Interviewer: The target is outer membrane protein assembly factor BamE from Rufibacter.

Target sequence: MADIRLQLVGLKEGDVRKLFGKPDTEELMERSQKIYIYFITPGPKCSPTPATQPGKKEALAIRLDALGNVREANVFVE

Starting antibody Fv: VH: QVQLKQSGAELVRPGASVKLSCKASGYTFTLHFMNWLKKRPGQGLEWIARIFPESGSTYYNENFKDKATLTAEKSSSNVYMQLSSLTSEDSAVYFCARSEINTEKLYLIIMDVWGTGTTVTVSS VL: DIVMTQSQKFMSTSGGDRVSITCKTSQNVNSGIAWFQQKPGQSPKLLIYSASNRYTGVSDRFTGSGSGTEFIFTISYAQSEDLADYFCHQYAQPVLTFGAGTKLELK

Co-folded model of the target and the binder:
């Protein structure tokens, strides 16, 4: 997969919602920061990929600062 | 069918400003990044900045923060770059390039479509 | 900023041979590497993204490999239309950087 994560830095909260929709989870952080979490479905490439292990989820986590700017975006496994 | 059409060559004097344009067609203009790049002979490409036209959000290479200003006009599908306080170091070919975003698969195709380039010549 | 080093400024081909161009990065970029081709008087063209993915319409003679800090771009059977400048590029950080390029010439 191309590394979309680092190209998201500098976007606004509204841009993130326009691109990805409502986050699956919002976590409030200190100093009015937020984390938007978007769970990643199994890859839709030309060929199916093996399902992730039960109980594990890949997610895109987008950290927004107090002004609504994207400061980080990371992929992690729950 | 995706195309980026850039404005014509510019011959300008030192200290002046110039505004370059990049008109997009054949895709959803507002929902993909537009980048600007500089190419001088014998040197590698330099990335200047990108803009997300939906909101006008920008991200600049620190080396170009005081040189370049990006804007977008959604109604005409244009991205603009203004270069200020021109010097001979600014003489180059400038490209716009789109990066395609696929939100369903969470990937980006980096600079997959390029404009034809605009030559800026700064002469004394 | 991540420094991209293409140690080969020039490469020669007699046609039909295998050509490999290397790119080293000053930091780990995972798979955030692309390769571009540029012919004189033309815009760059994307060939490879995510280190090894061919862009749509790109010949299968072009391949990319590597991860981390060392990357290789290969032309399996060089042809006259492949005479061009080739640049590696990283997009593993918000600030984008390019290699200085490798010029493939006929010899």
């Amino acid at each position: 997969m191309a590394d979309i994560r680092l190209q998201l830095v500098g976007l606004k909260e509204g841009d993130v919602r326009k691109l990805f929709g409502k986050p699956d989870t919002e976590e409030l952080m200190e100093r009015s920061q937020k984390i938007y979490i978007y769970f990643i479905t199994p890859g839709p490439k030309c060929s199916p990929t093996p399902a992730t292990q039960p109980g594990k989820k890949e997610a895109l986590a987008i950290r927004l600062d107090a002004l609504g700017n994207v400061r980080e975006a990371n992929v992690f496994v729950e | 069918q995706v195309q980026l059409k850039q404005s014509g060559a510019e011959l300008v004097r030192p200290g002046a400003s110039v505004k370059l344009s990049c008109k997009a067609s054949g895709y959803t203009f507002t929902l993909h990044f537009m980048n600007w790049l500089k190419k001088r002979p014998g040197q590698g490409l330099e990335w200047i900045a990108r803009i997300f036209p939906e909101s006008g959000s920008t991200y600049y290479n620190e080396n170009f923060k005081d040189k370049a200003t990006l804007t977008a006009e959604k109604s005409s599908s244009n991205v603009y770059m203004q270069l200020s306080s021109l010097t001979s170091e600014d003489s180059a070919v400038y490209f716009c390039a789109r990066s395609e975003i696929n939100t369903e698969k969470l990937y980006l195709i980096i600079m997959d479509v390029w404009g034809t380039g605009t030559t800026v010549t700064v002469s004394s | 900023d991540i420094v991209m080093t293409q140690s080969q400024k020039f490469m020669s081909t007699s046609g039909g041979d295998r050509v490999s161009i290397t790119c080293k990065t000053s930091q780990n970029v995972n798979s955030g590497i692309a390769w571009f081709q540029q012919k004189p008087g033309q815009s760059p063209k994307l060939l490879i993204y995510s280190a090894s993915n061919r862009y749509t319409g790109v010949s299968d003679r072009f391949t990319g490999s590597g991860s981390g800090t060392e990357f290789i771009f290969t032309i399996s059977y060089a042809q006259s239309e492949d005479l061009a400048d080739y640049f590696c590029h990283q997009y593993a950080q918000p600030v984008l950087t390019f290699g200085a390029g490798t010029k493939l010439e006929l010899k």

Designer: All structures and outcomes here are computed predictions rather than measurements, and real binding may differ.

Interviewer: Numbering sequentially along each chain, the first step is light Q93→S. The glutamine's backbone hydrogen-bonds to target Q7. What happens?

Designer: Predicted binding is about the same, so the parent sequence stays. Serine makes the same bond, probably because a backbone contact asks little of the side chain.

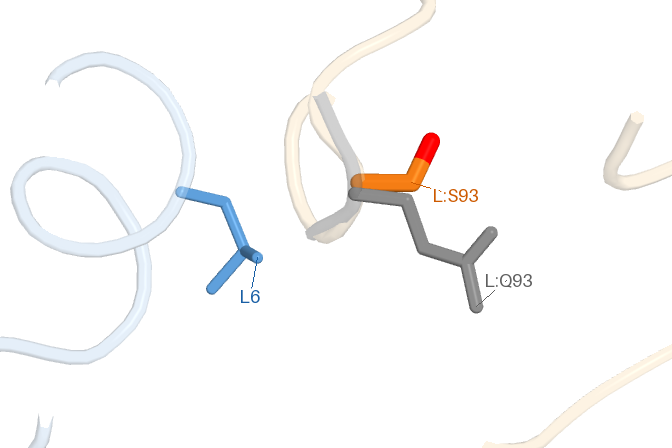
Light Q93→S near target L6, with the old side chain gray, the new one orange and the target blue. These views use one predicted model apiece and draw its polar contacts as dashes; the text goes by what most predictions agree on, which may be fewer bonds.

Interviewer: What about heavy F33→Y/light Q93→G? Heavy F33 rests against target Q7 and L11, and light Q93 has that backbone bond.

Designer: The pair is expected to neither help nor hurt, and is not kept. Tyrosine retains the packing and bonds to target Q7's backbone, while heavy R50 gains bonds to the backbone of target L6, Q7 and V9. Glycine loses the light-chain bond, so gains and losses may cancel.

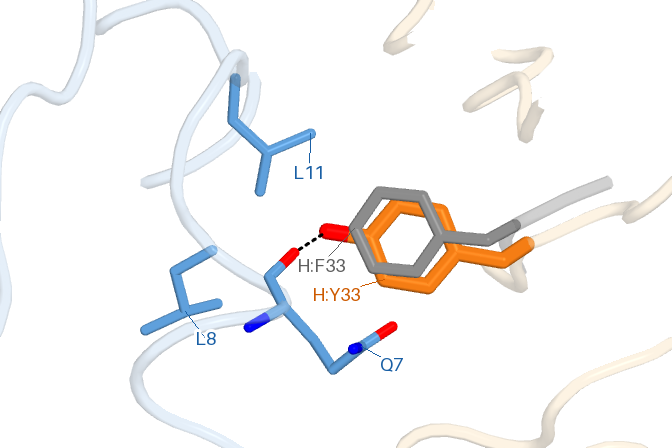
Heavy F33→Y with target Q7, L8 and L11.

Interviewer: Heavy S55 hydrogen-bonds to target D15. How does S55→P fare?

Designer: It is predicted to weaken binding. Proline still touches target D15 but has no hydrogen-bond donor to offer the carboxylate, which is the likely cost.

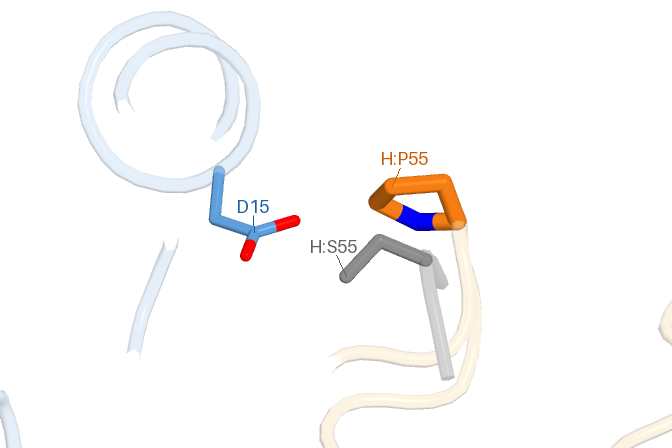
Heavy S55→P beside target D15.

Interviewer: Light Y91 lies against target A2, and its backbone bonds to target Q7. What does Y91→S do?

Designer: Predicted binding hardly changes, and tyrosine stays. Serine only grazes target L6 and Q7, but heavy I110 now meets that glutamine, perhaps compensating.

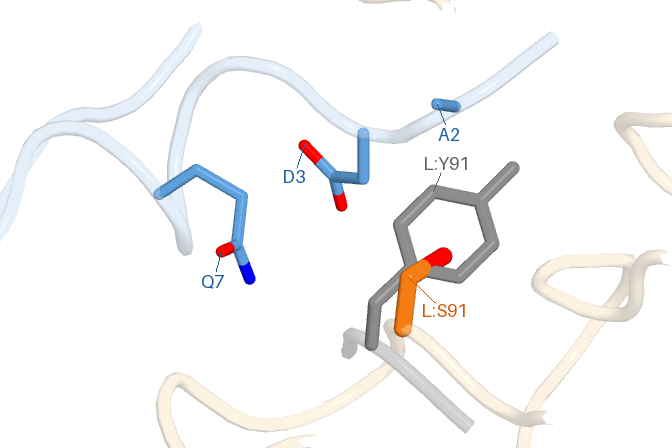
Light Y91→S with target A2, D3 and Q7.

Interviewer: And light S50→L, where the serine hydrogen-bonds to the backbone of target A2?

Designer: The modelled interface is about as good as before, so the parent sequence stands. Leucine leans on target D3 instead, apparently trading one modest contact for another.

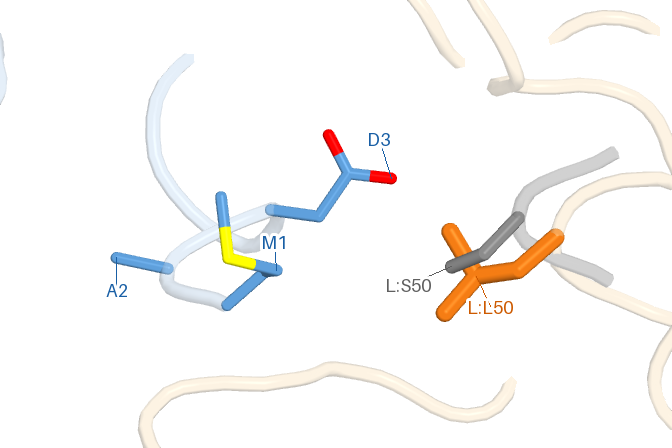
Light S50→L with target M1, A2 and D3.

Interviewer: Next is heavy F33→D/light A92→Y. The phenylalanine covers target Q7 and L11, while the alanine just brushes target L6.

Designer: Predicted binding is far weaker, and the antibody cannot be placed reliably. A charge beside target L11 could be costly, or the tyrosine could crowd the interface, but neither replacement can be singled out.

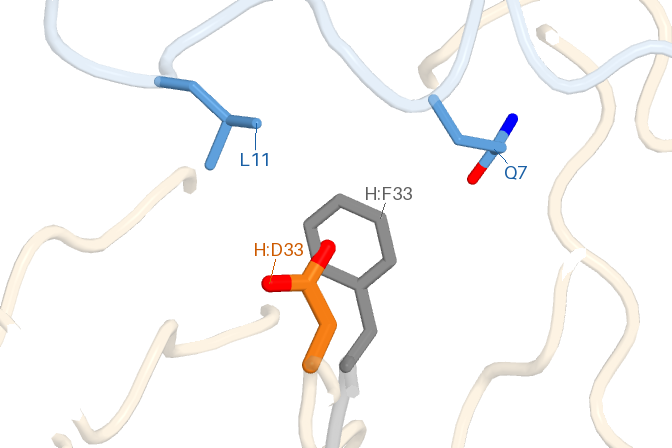
Heavy F33→D laid onto the parent's pose, with target Q7 and L11.

Interviewer: What about heavy F52→R/light Q93→I? Heavy F52 sits against target L11, D15 and L19, and light Q93 bonds through its backbone to target Q7.

Designer: This is expected to hurt. The antibody adopts another pose, with arginine forming a salt bridge to target D24 and a bond to target F39's backbone, while isoleucine has no lasting contact. Those polar contacts may not repay the loss of a ring against the leucines.

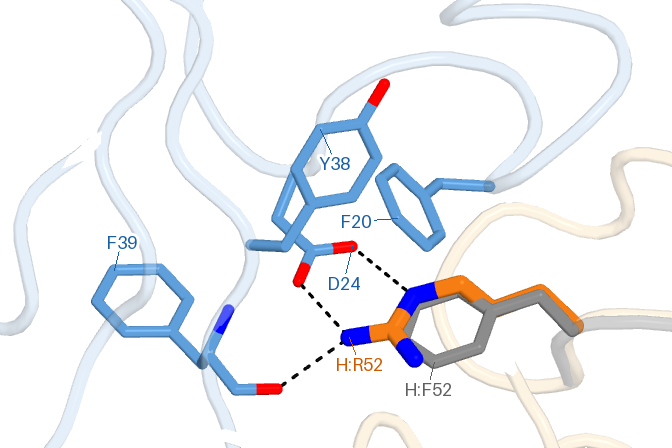
Heavy F52→R with target F20, D24, Y38 and F39, the old binder laid onto the new pose.

Interviewer: Then comes heavy F33→V/T58→Q, changing the ring on target Q7 and L11 and a threonine that skims target G10.

Designer: The modelled interface deteriorates. Glutamine remains as peripheral as threonine was, and valine has no stable hold on the target. Its short reach is a plausible cause, though both changed together.

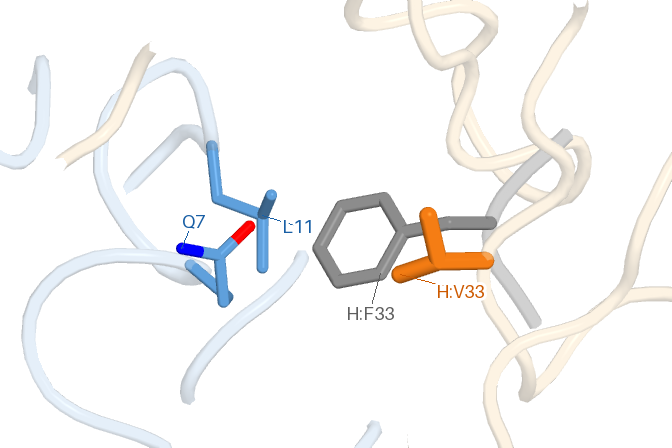
Heavy F33→V with target Q7 and L11.

Interviewer: Heavy R50 both lies against target Q7 and hydrogen-bonds to it. What follows from R50→E?

Designer: Predicted binding is weaker. Glutamate scarcely reaches target Q7, heavy S57 loses target L11 and D15, and heavy Y59 loses target V9. The long arginine, a good hydrogen-bond donor, seems to keep this whole loop seated.

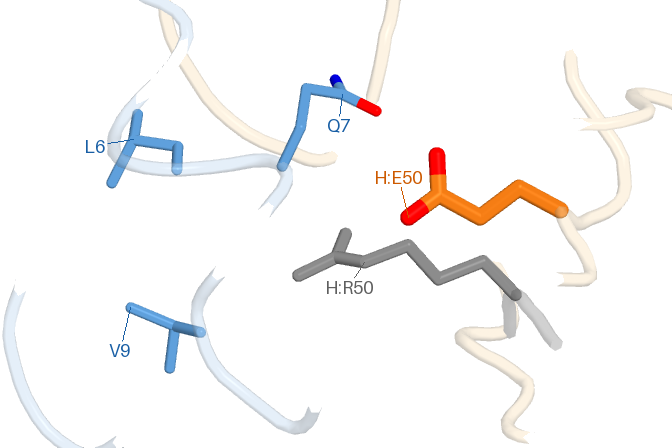
Heavy R50→E with target L6, Q7 and V9.

Interviewer: How about heavy F33→L/T103→R? The phenylalanine contacts target Q7 and L11, and the threonine, in CDR-H3, contacts target L19 and F20.

Designer: Together they are predicted to strengthen binding, and both enter the parent sequence. Arginine keeps threonine's packing and bonds to the backbone of target K18 and L19. Leucine retains target Q7, and heavy R50 gains bonds to the backbone of target Q7 and V9. Arginine may suit the exposed carbonyls near a helix end, but the credit belongs to the pair.

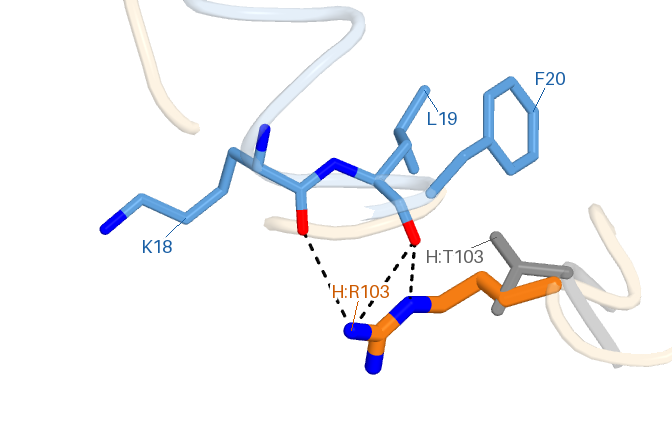
Heavy T103→R with target K18, L19 and F20.

Interviewer: On that parent, what does heavy F52→I/Y59→R do? The phenylalanine meets target L11, D15 and L19, and the tyrosine covers target V9 and G10.

Designer: It is expected to hurt badly. No dependable pose emerges, so contacts cannot explain it. Possibly these largely nonpolar patches need the broad rings.

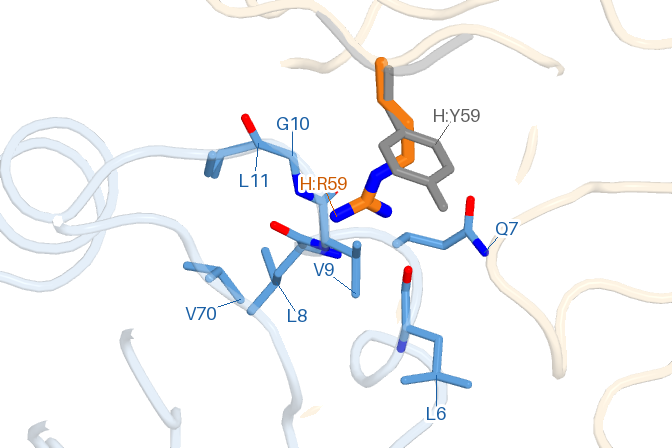
Heavy Y59→R laid onto the parent's pose, near target V9, G10 and L11.

Interviewer: Heavy S99 has no consistent contact with the target. What about S99→T?

Designer: Predicted binding is stronger, and threonine is carried forward. It makes no steady contact either, and heavy L108 loses its contact with target Q7, so the contacts leave the gain unexplained. The extra methyl might help shape CDR-H3.

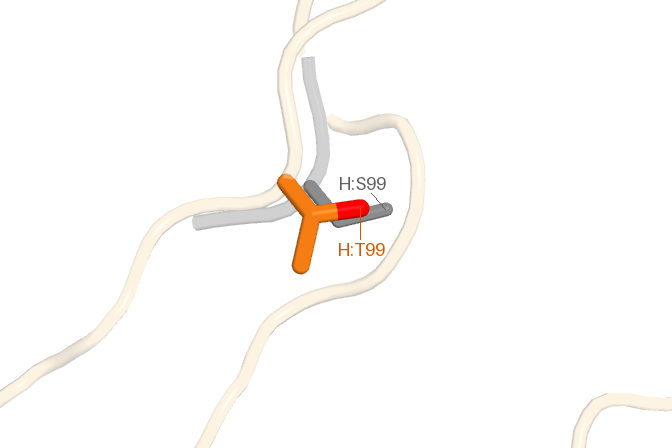
Heavy S99→T, with no target residue near enough to draw.

Interviewer: Heavy Y107 only brushes target M1 and I4. How does Y107→D turn out?

Designer: The modelled interface improves, and aspartate joins the parent sequence. It settles against target R5 and forms a salt bridge. A complementary charge probably contributes more here than a loosely engaged ring.

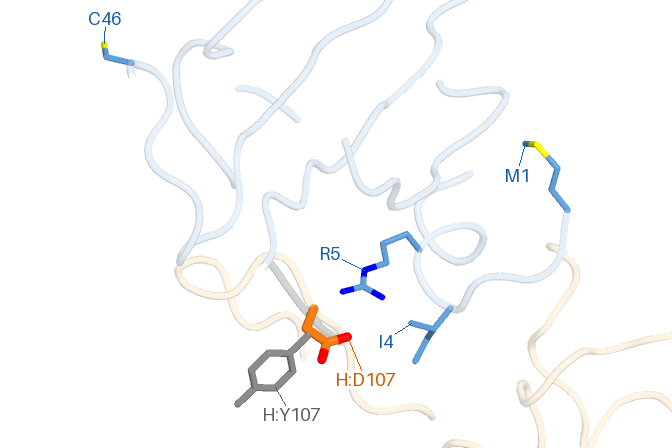
Heavy Y107→D with target M1, I4 and R5.

Interviewer: Heavy L33 and light L96 both touch target Q7. What happens with heavy L33→I/light L96→Y?

Designer: Predicted binding is much weaker, so both leucines stay. Isoleucine still touches target Q7, and tyrosine bonds to it and reaches target L6. However, heavy R50 loses its packing and side-chain bond with target Q7, and heavy S57 loses its bond to target D15. The tyrosine may displace a more useful partner, though its effect is not isolated.

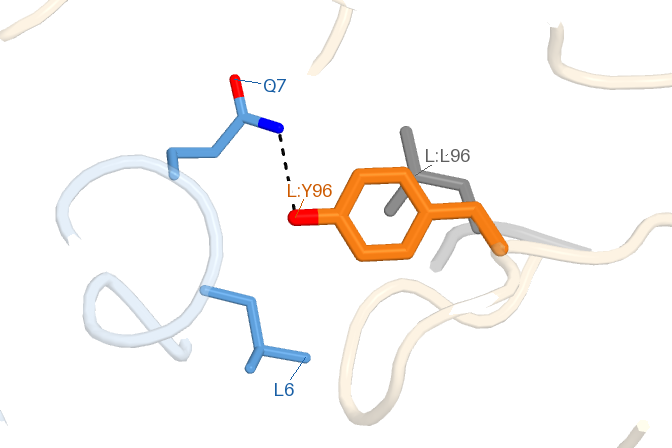
Light L96→Y with target L6 and Q7, the old binder laid onto the new pose.

Interviewer: And heavy I109→M/light Y91→K? The isoleucine has no regular target contact, while the tyrosine now rests on target I4 and keeps its backbone bond to target Q7.

Designer: This step is predicted to weaken binding. Methionine finds no partner, and lysine only skims target D3, I4 and L6. Heavy R50 also loses a bond to target Q7, and heavy R103 one to target K18. Serine was tolerated at light 91 in an earlier parent, so the trouble may be the charge, the methionine or the changed surroundings.

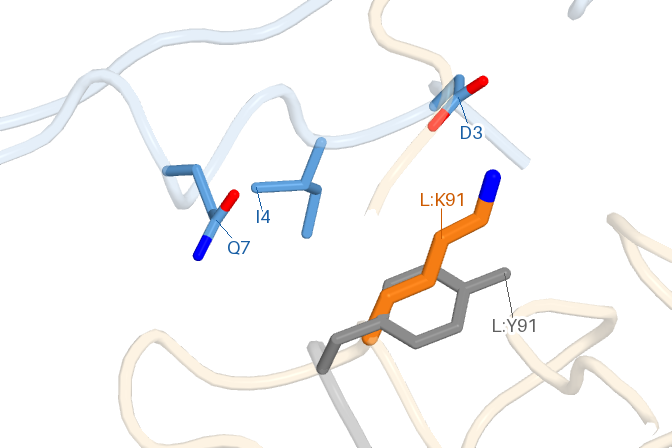
Light Y91→K with target D3, I4 and Q7.

Interviewer: What does heavy Y59→K do on its own, replacing the ring over target V9 and G10?

Designer: The modelled interface deteriorates sharply. Lysine hardly reaches target V9, and target Q7 loses packing from heavy L33 and bonds from heavy R50. The flat ring likely braces its neighbours as a flexible, charged chain cannot, which also fits the earlier pair containing arginine here.

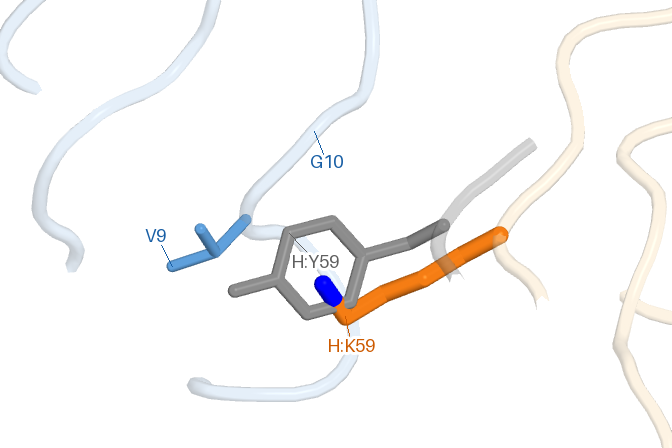
Heavy Y59→K with target V9 and G10.

Interviewer: Heavy L106 nestles among target F20, Y38, I40 and L60, with a backbone bond to target R5. What about L106→P?

Designer: That replacement is expected to hurt. The pose shifts, and proline touches target I40 and V75 without the backbone bond. It probably fills the hydrophobic patch less well and constrains the loop.

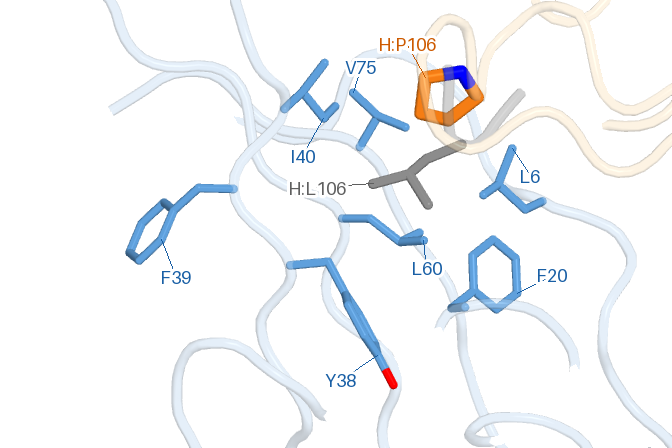
Heavy L106→P with target F20, Y38, I40, L60 and V75.

Interviewer: How does heavy F52→N/R103→F fare? The phenylalanine lies on target L11, D15 and L19. The arginine touches target L19 and bonds to the backbone there and at target K18.

Designer: Predicted binding is far weaker, with no trustworthy pose, and the parent sequence is retained. Asparagine gives up nonpolar surface, and phenylalanine's side chain cannot donate arginine's hydrogen bonds. Either loss could matter.

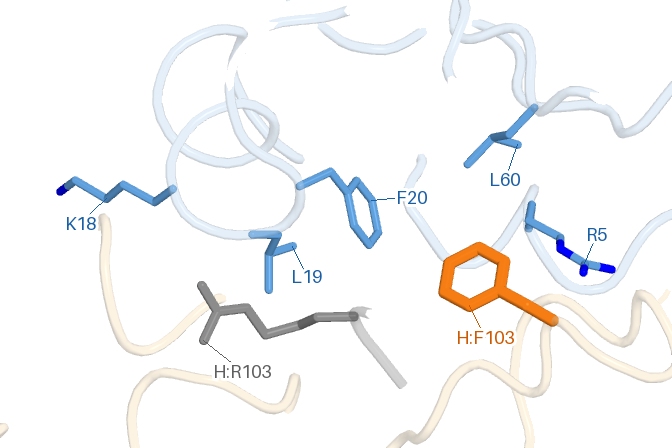
Heavy R103→F laid onto the parent's pose, near target K18, L19 and F20.

Interviewer: Which design comes out best overall?

Designer: The one carrying heavy F33→L/S99→T/T103→R/Y107→D, with the light chain unchanged. Its predicted binding is far stronger than the starting antibody's, and its interface is modelled with confidence.

Its sequence: VH: QVQLKQSGAELVRPGASVKLSCKASGYTFTLHLMNWLKKRPGQGLEWIARIFPESGSTYYNENFKDKATLTAEKSSSNVYMQLSSLTSEDSAVYFCARTEINREKLDLIIMDVWGTGTTVTVSS VL: DIVMTQSQKFMSTSGGDRVSITCKTSQNVNSGIAWFQQKPGQSPKLLIYSASNRYTGVSDRFTGSGSGTEFIFTISYAQSEDLADYFCHQYAQPVLTFGAGTKLELK

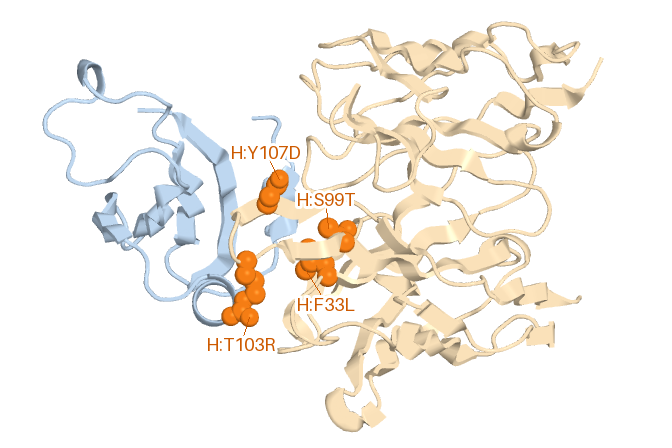
The whole final complex, with the target pale blue, the binder pale orange and the changed side chains as orange spheres.

Interviewer: So what does this target want from a binder?

Designer: The predictions favor surrounding target Q7, with heavy R50 donating hydrogen bonds and heavy L33 and light L96 alongside. They favor aromatic rings at heavy 52, over target L11 and L19, and at heavy 59, over target V9 and G10. Leucine at heavy 106 suits the hydrophobic patch around target F20 and I40.

Around that core they favor matched polar groups: serines at heavy 55 and 57 for target D15, an acid at heavy 107 for target R5, and arginine at heavy 103, introduced together with heavy L33, for the backbone of target K18 and L19. Threonine at heavy 99 appears to help indirectly.

Light 50, 91 and 93 tolerate some replacements without predicted gain. The predictions argue against proline at heavy 55 or 106, reversing the charge at heavy 50, giving up the rings at heavy 52 and 59, and adding contacts to target Q7 at the expense of heavy R50.